The target is a DNA-binding transcriptional regulator of the MarR family, from Actinomycetes: MNHPRRELDPVIHSPVRFSVVAALSGVEQAEFRFIRDTVEVSDSALSQHVAALEQAGYVKVTKGRAGRRAKTWLALTESGRRAFTHHLAVLNRIATEPPQPPPEP

The starting binder was a nanobody (VHH) of 118 residues: EVQLVESGGGLVQAGGSLRLSCAASGFTFSDAIMGWYRQAPGKQRVVVASIMQGVIFPYPDSVKGRFTISRDNAKNTVYLQMNSLKPEDTAVYYCAKRDWDDLSEWHWGQGTQVTVSS

Backbone model:
Amino acid sequence: MNHPRRELDPVIHSPVRFSVVAALSGVEQAEFRFIRDTVEVSDSALSQHVAALEQAGYVKVTKGRAGRRAKTWLALTESGRRAFTHHLAVLNRIATEPPQPPPEP
Amino acid sequence: EVQLVESGGGLVQAGGSLRLSCAASGFTFSDAIMGWYRQAPGKQRVVVASIMQGVIFPYPDSVKGRFTISRDNAKNTVYLQMNSLKPEDTAVYYCAKRDWDDLSEWHWGQGTQVTVSS
């Protein structure tokens, strides 16, 4: 049987990786620079997070050219989209059961 | 120390609008899961809106289309824009912060009263 903790995906449950996956979920693909600027991290930090997402099978990285400069494109895989949708559902369910406030004085 | 201070509540006519603010300090605001909750007299505290990074979680049907949560990381502030207010929206509104690393750890503001008259 699955433990509740198993429903939280540790690859997605990171502030930066969550933001990356969220930004990609709204598009078919995005340029690396766009994602970098959206999630407000350095090139090297984004590279490391993208590598983790790629290793998990959640992000596809496509290299190409725009003139003389290399361009890197990022897209969620179908597996990544499903994992993100599930992760959001788990977080939302937890959010709907807050502890009750102390009585008012 | 985590502090959350709500403001912007008050008395408003039905159909009116209010914007609540929650000023946050004592933690890395950009990493926090922020939310608005409300407690009507004699009722339990329930979720109104939640935001994690730039992702807004589904609103309850009772406020969907009327309320919008947003955040400003530069000001360490989360907002609740409340439009088309109804008497049923009368409640104390609380700002809440959840730790990303421990979703069972909640921090609450003191609340701000919203009263909607007919």
């Amino acid at each position: 049987m699955n433990h509740p903790r198993r429903e939280l995906d540790p690859v997605i449950h990171s502030p930066v990786r969550f933001s990356v996956v969220a930004a990609l979920s709204g598009v078919e693909q995005a340029e690396f620079r766009f994602i970098r600027d959206t999630v407000e991290v350095s090139d090297s930090a984004l590279s490391q997070h993208v590598a983790a997402l790629e290793q998990a099978g959640y992000v596809k990285v496509t290299k190409g050219r725009a003139g003389r400069r290399a361009k890197t494109w990022l897209a969620l895989t179908e597996s990544g989209r499903r994992a993100f949708t599930h992760h959001l559902a788990v977080l939302n369910r937890i959010a709907t059961e807050p502890p009750q406030p102390p009585p008012e004085p | 120390e985590v502090q959350l201070v709500e403001s912007g509540g008050g008395l408003v006519q039905a159909g009116g609008s209010l914007r609540l603010s929650c000023a946050a300090s004592g933690f890395t605001f950009s990493d926090a899961i922020m939310g608005w909750y409300r407690q009507a007299p004699g009722k339990q505290r329930v979720v109104v809106a939640s935001i994690m990074q730039g992702v807004i979680f589904p609103y309850p049907d009772s406020v969907k289309g009327r309320f919008t949560i947003s955040r400003d990381n530069a000001k360490n502030t989360v907002y609740l824009q409340m439009n088309s207010l109804k008497p049923e929206d009368t409640a104390v509104y609380y700002c809440a912060k959840r730790d990303w690393d421990d979703l069972s750890e909640w921090h609450w503001g003191q609340g701000t009263q919203v009263t909607v008259s007919s």

The site spanned two helical stretches of the target, one bearing Pro15, Phe18 and Ser19, the other running from Leu88 to Thr96, along with loop residues such as Leu8 and His13 and a proline-rich tail. The nanobody's CDR loops lay mainly against the helices, while its framework met the tail. Numbering is sequential along each chain and follows no antibody scheme. All structures and outcomes here were computed, and none was measured in an assay.

The first mutant carried phenylalanine in place of Leu103, a CDR3 residue that rested against the target's Leu8, His13 and Ile94. The prediction was that this edit weakened binding, so the starting design remained the template, the best design so far and the basis for the next edit. No reliable pose emerged, though a rigid ring may have fitted poorly where leucine sat.

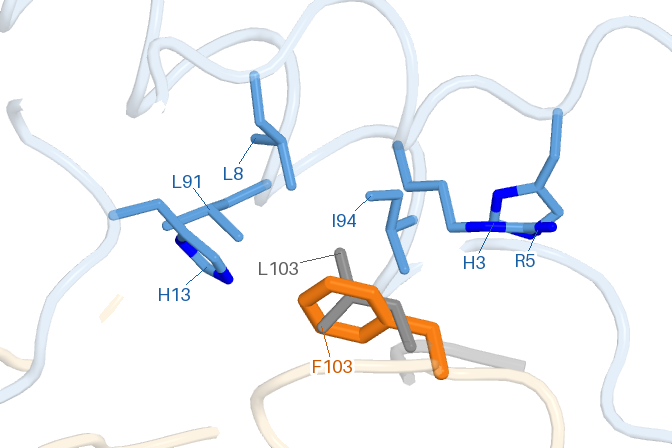
Phenylalanine (orange) in place of Leu103 (gray), with target residues in blue, including Leu8, His13, Leu91 and Ile94. Dashes in these pictures mark polar contacts in a single prediction; the text goes by what most predictions agree on, which may be fewer bonds.

Next came leucine in place of Gly54, a CDR2 residue with no consistent target contact. The modelled grip tightened, and this mutant became the template. Leu54 made no consistent contact either, but binder Phe57 gained contact with target Asn92 and binder Ser104 with target His3, while binder Arg45 lost target Pro101. Replacing a flexible glycine may have steadied the loop, although the contacts offer no direct explanation.

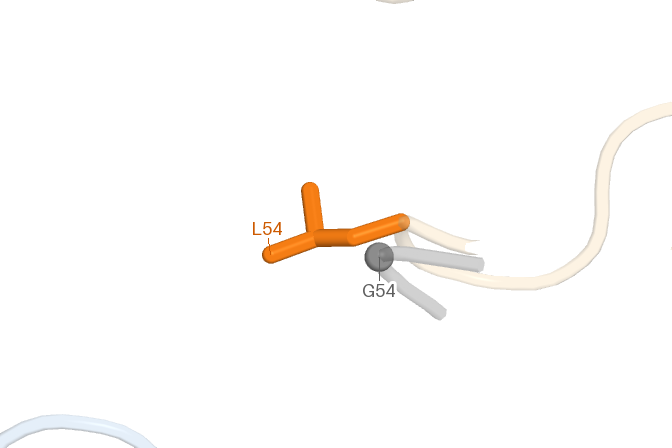
Leucine in place of Gly54, with no target residue near enough to be drawn.

Threonine was tried in place of Trp100, which in CDR3 hydrogen-bonded to the target's His13 and lay against His13, Ser14, Pro15 and Phe18. The edit appeared to impair predicted binding severely and was dropped. The mutant could not be placed with confidence. Threonine was probably too small to cover the surface beneath the indole ring.

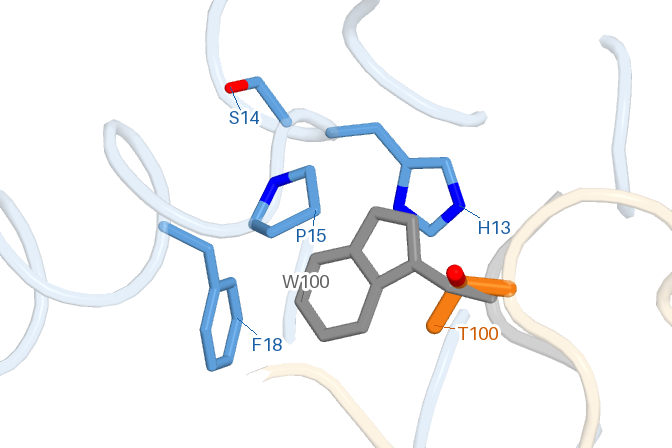
Threonine in place of Trp100, beside target His13, Ser14, Pro15 and Phe18.

Another CDR3 mutant had aspartate in place of Ser104, which touched the target's His3. With aspartate installed, the binder was predicted to be roughly equivalent, and the template kept its serine. Asp104 formed a salt bridge with target Arg5, and binder Arg45 and Trp108 gained contacts with target Pro99. The charge pair may only have repaid the cost of shedding water.

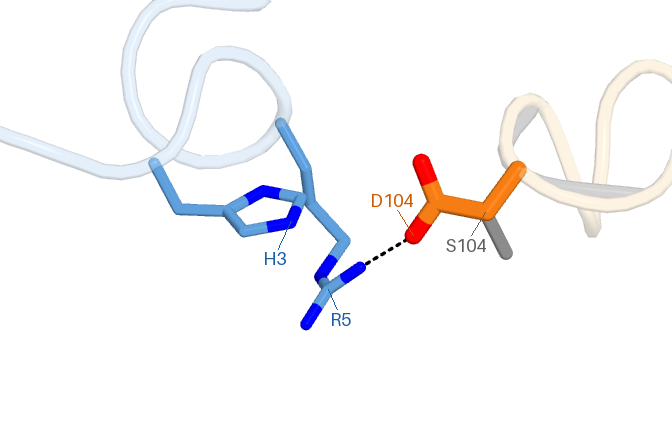
Aspartate in place of Ser104, near target His3 and Arg5.

Isoleucine then went in place of Arg98, a CDR3 residue lying against the target's Ala95. The calculations suggested stronger binding, and the edit joined the template. Ile98 still met Ala95, while binder Leu103 gained target Leu91 and binder Trp106 gained target Ala95. Binder Arg45 recovered target Pro101, and binder Ser104 left target His3. A compact, uncharged side chain probably let its neighbours settle onto this nonpolar helix face.

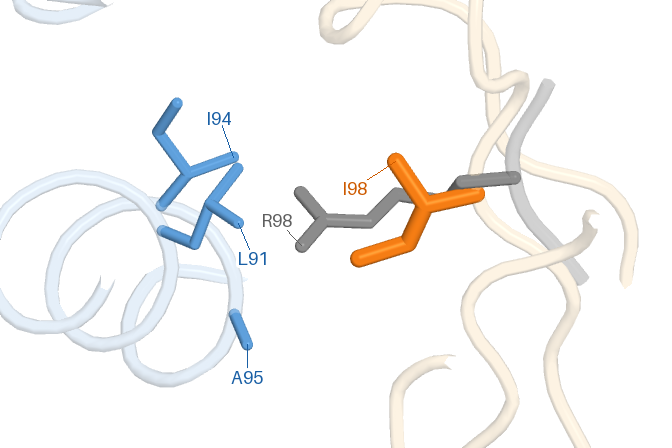
Isoleucine in place of Arg98, facing target Leu91, Ile94 and Ala95.

In CDR2, tyrosine was put in place of Phe57, whose ring lay on the target's Leu88, Leu91 and Asn92. The predicted grip loosened sharply, and phenylalanine stayed. There was no trustworthy pose to inspect, but the added hydroxyl may have crowded the helix or been buried without a partner.

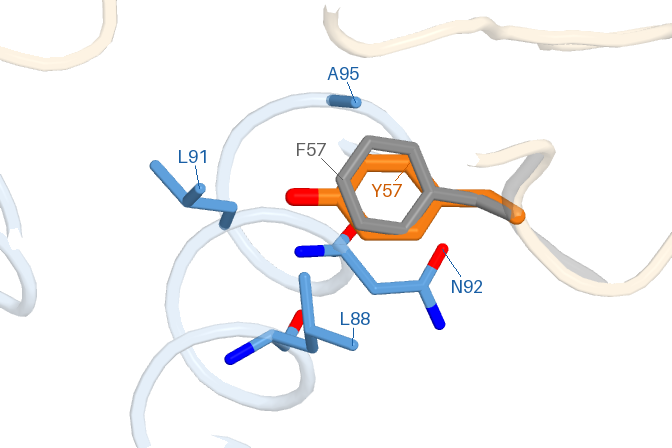
Tyrosine in place of Phe57, overlaid on the template's pose with target Leu88, Leu91, Asn92 and Ala95.

The next mutant had methionine in place of Gln53, a CDR2 residue that touched the target's Phe18 and Ser19 and hydrogen-bonded to Ser19 and the Pro15 backbone. This appeared to have little effect on computed binding and was not kept. Met53 leaned on Pro15 and Ser19 without those bonds, and among nearby shifts, binder Leu54 reached target Ala22. New packing plausibly offset the lost polar contacts.

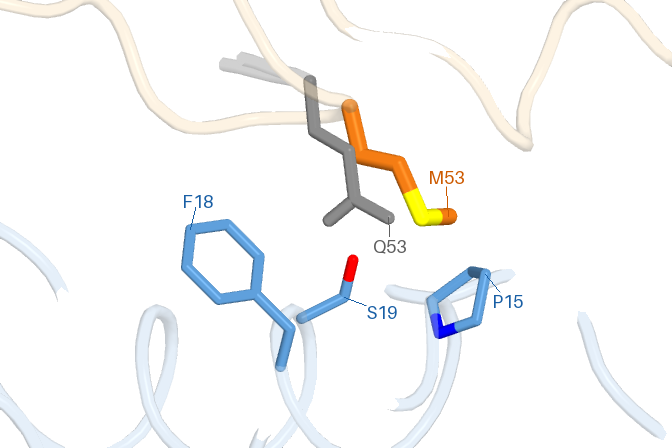
Methionine in place of Gln53, beside target Pro15, Phe18 and Ser19.

Glutamine was tested in place of Trp106, a CDR3 residue spanning the target's Ala95, Pro98 and Pro99. The result was predicted to be a far inferior binder and was set aside. Gln106 still touched both prolines but lost Ala95, and the framework's Gln44 and Arg45 lost their contacts with target Gln100. Aromatic rings stack well on prolines, so tryptophan may have held the tail where the framework could reach it.

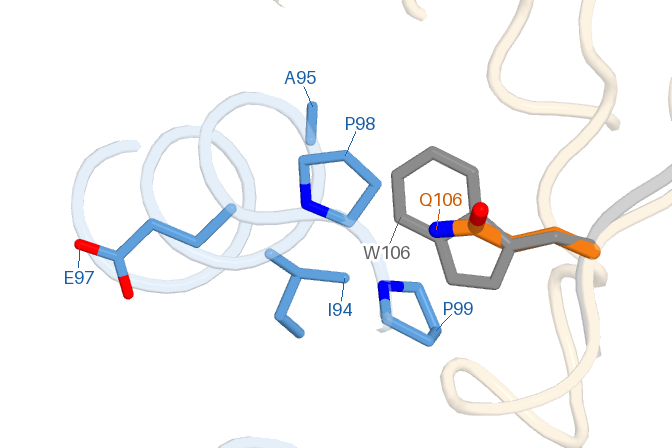
Glutamine in place of Trp106, with target residues including Ala95, Pro98 and Pro99.

Isoleucine followed in place of Gln53, which still bonded to the target's Pro15 and Ser19 and touched Phe18. Binding was expected to stay about the same, and the template was unchanged. Ile53 lay against all three residues, binder Leu54 reached target Ala22, and binder Trp100 lost target Ser14. Again, nonpolar contact seemed to compensate for hydrogen bonds in this template.

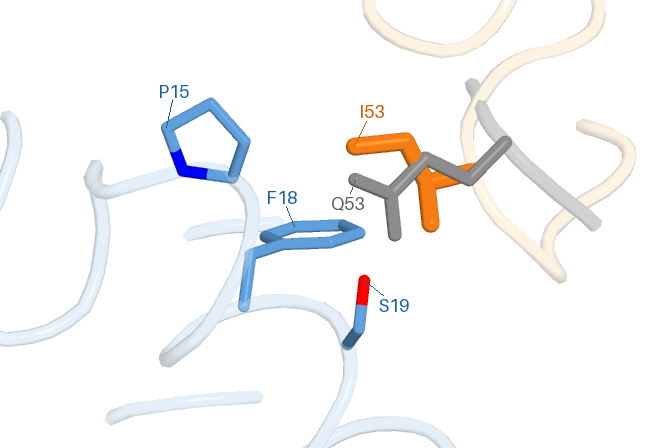
Isoleucine in place of Gln53, beside target Pro15, Phe18 and Ser19.

Aspartate was then put in place of Ile98, which sat against the target's Ala95. The computed grip became much looser, so isoleucine was retained. No dependable pose was found. Since isoleucine had also outranked arginine, a likely reading is that charge of either sign suited this nonpolar spot poorly.

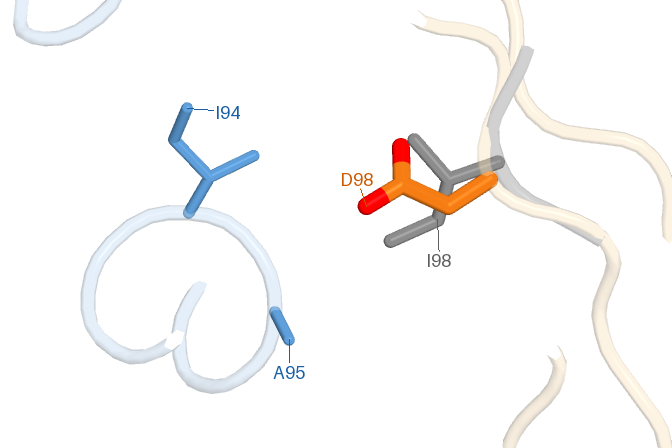
Aspartate in place of Ile98, overlaid on the template's pose with target Ile94 and Ala95.

Another mutant carried asparagine in place of Leu103, which by now touched the target's Arg5, Leu8, Leu91 and Ile94. The edit appeared to impair modelled binding greatly and was discarded. The mutant's placement was uncertain. Asparagine is near leucine in size but polar, so together with the phenylalanine result this suggests that both nonpolar character and shape mattered.

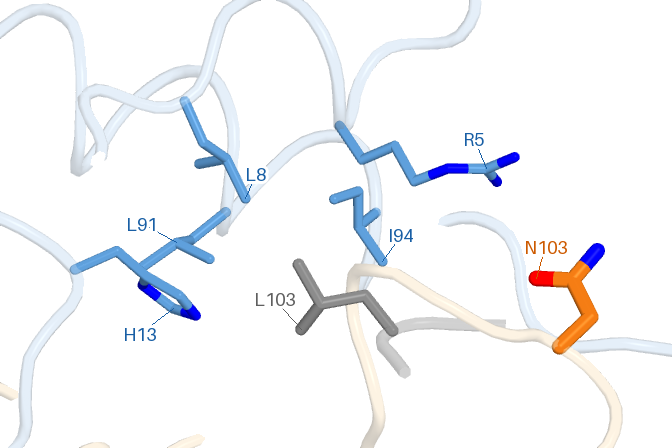
Asparagine in place of Leu103, overlaid on the template's pose with target Arg5, Leu8, His13, Leu91 and Ile94.

Phenylalanine went in place of Asp101, a CDR3 residue with no lasting target contact. With it installed, the binder was predicted to be superior, and it became the template. Phe101 rested on target Pro15, and binder Trp100 gained a hydrogen bond to the target's His13 backbone and contact with Leu91, though it lost Ser14. Binder Met52 and Gln53 also gave up some packing. The gain may have come from covering the proline with a ring, removing a charge, or both.

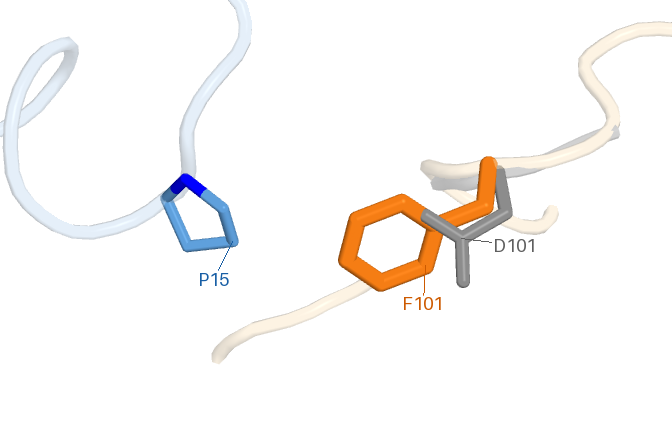
Phenylalanine in place of Asp101, next to target Pro15.

Proline was tried in place of Trp100, then bonded to the target's His13 and in contact with His13, Pro15, Phe18 and Leu91. The prediction was weaker binding, and tryptophan stayed. Pro100 kept only a backbone hydrogen bond to His13. As with threonine, a small side chain apparently could not replace the indole's broad contact.

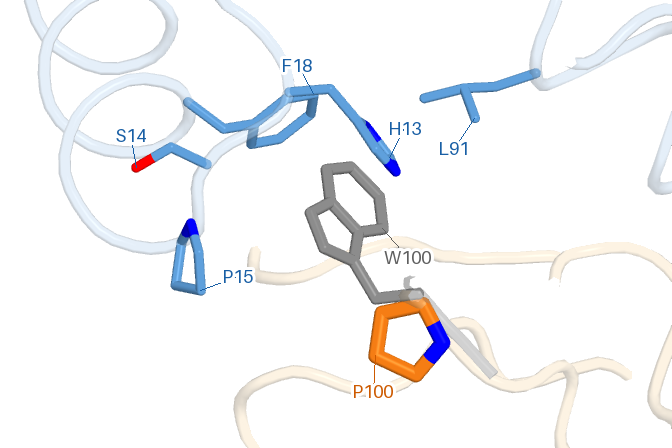
Proline in place of Trp100, among target His13, Ser14, Pro15, Phe18 and Leu91.

In CDR2, methionine went in place of Ser50, which only grazed the target's Ala95. The modelled grip loosened greatly, and the edit was dropped. Met50 reached target Asn92 and Ala95, but binder Asp31 lost target Pro15, and binder Gln44 and Arg45 lost target Gln100. The longer side chain may have acted as a wedge, gaining local contact while disturbing distant parts of the interface.

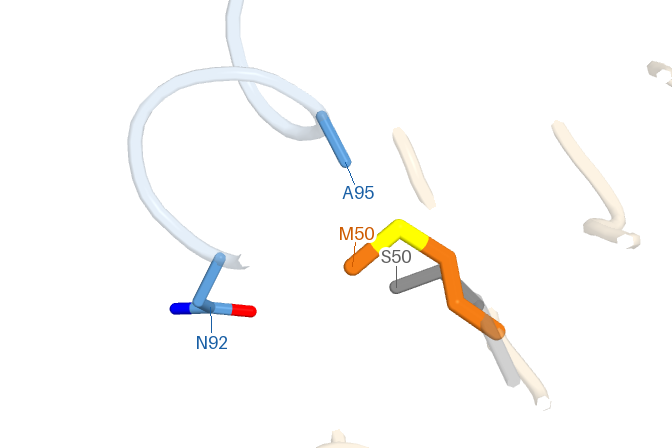
Methionine in place of Ser50, facing target Asn92 and Ala95.

Leucine was tested in place of Ile98, still resting on the target's Ala95. It appeared to make little difference to predicted binding, so the template kept isoleucine. Leu98 merely brushed target Ile94, and binder Arg45 gained a hydrogen bond to the target's Pro99 backbone. Nonpolar character probably mattered more here than exact branching.

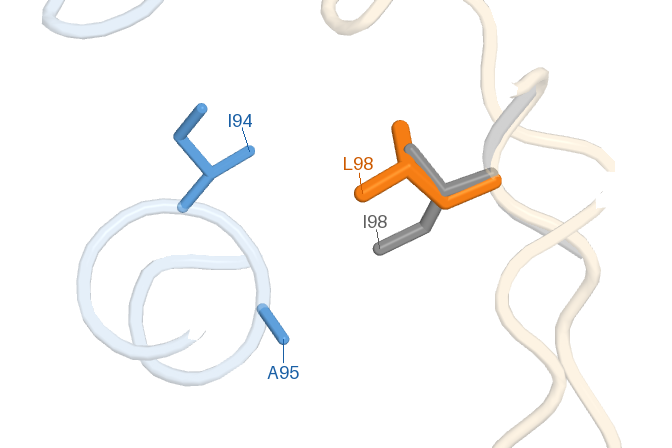
Leucine in place of Ile98, near target Ile94 and Ala95.

Methionine in place of Gln53 was then tried on the template carrying Phe101, where the glutamine hydrogen-bonded to the target's Ser19 and Pro15 backbone. This time the binder was predicted to be inferior, and glutamine stayed. Met53 touched target Pro15 and Phe18 but not Ser19, and binder Leu54 again reached target Ala22. With Phe101 already covering Pro15, extra packing may no longer have made up for the lost bonds. An edit that is neutral in one template need not be in another.

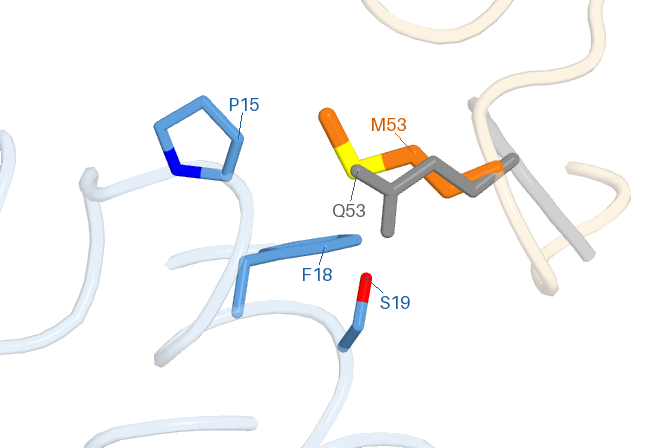
Methionine in place of Gln53, with target Pro15, Phe18 and Ser19.

The best design carried leucine in place of Gly54, isoleucine in place of Arg98 and phenylalanine in place of Asp101. It had a confidently modelled interface and was predicted to bind far better than the start: EVQLVESGGGLVQAGGSLRLSCAASGFTFSDAIMGWYRQAPGKQRVVVASIMQLVIFPYPDSVKGRFTISRDNAKNTVYLQMNSLKPEDTAVYYCAKIDWFDLSEWHWGQGTQVTVSS

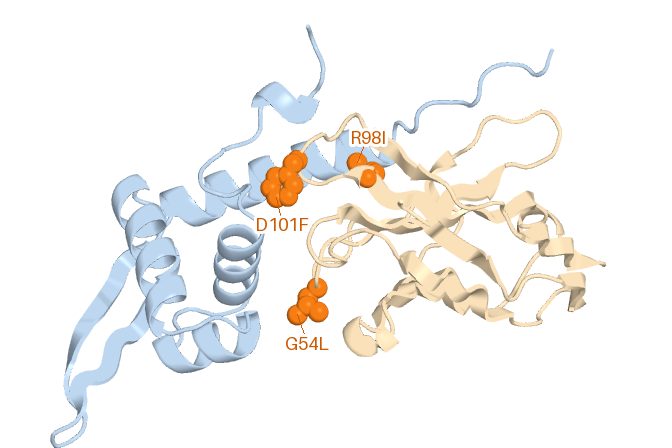
The whole final complex, with the target pale blue, the binder pale orange and the side chains that differ from the start as orange spheres.

Against this target, the predictions favor a largely nonpolar, closely fitted surface. The binder's Trp100 covers the target from His13 to Phe18, its Phe57 and Leu103 meet the helix around target Leu91, and its Trp106 lies along the proline-rich tail with support from the framework. Around these, the favored binder has isoleucine or leucine at 98, phenylalanine at 101, leucine at 54 and a small serine at 50, with hydrogen-bonding glutamine at 53 once Phe101 is present. A salt bridge from 104 brought no clear predicted gain. The predictions argue against shrinking either tryptophan, placing charge at 98, adding a hydroxyl at 57 or bulk at 50, and making 103 aromatic or polar.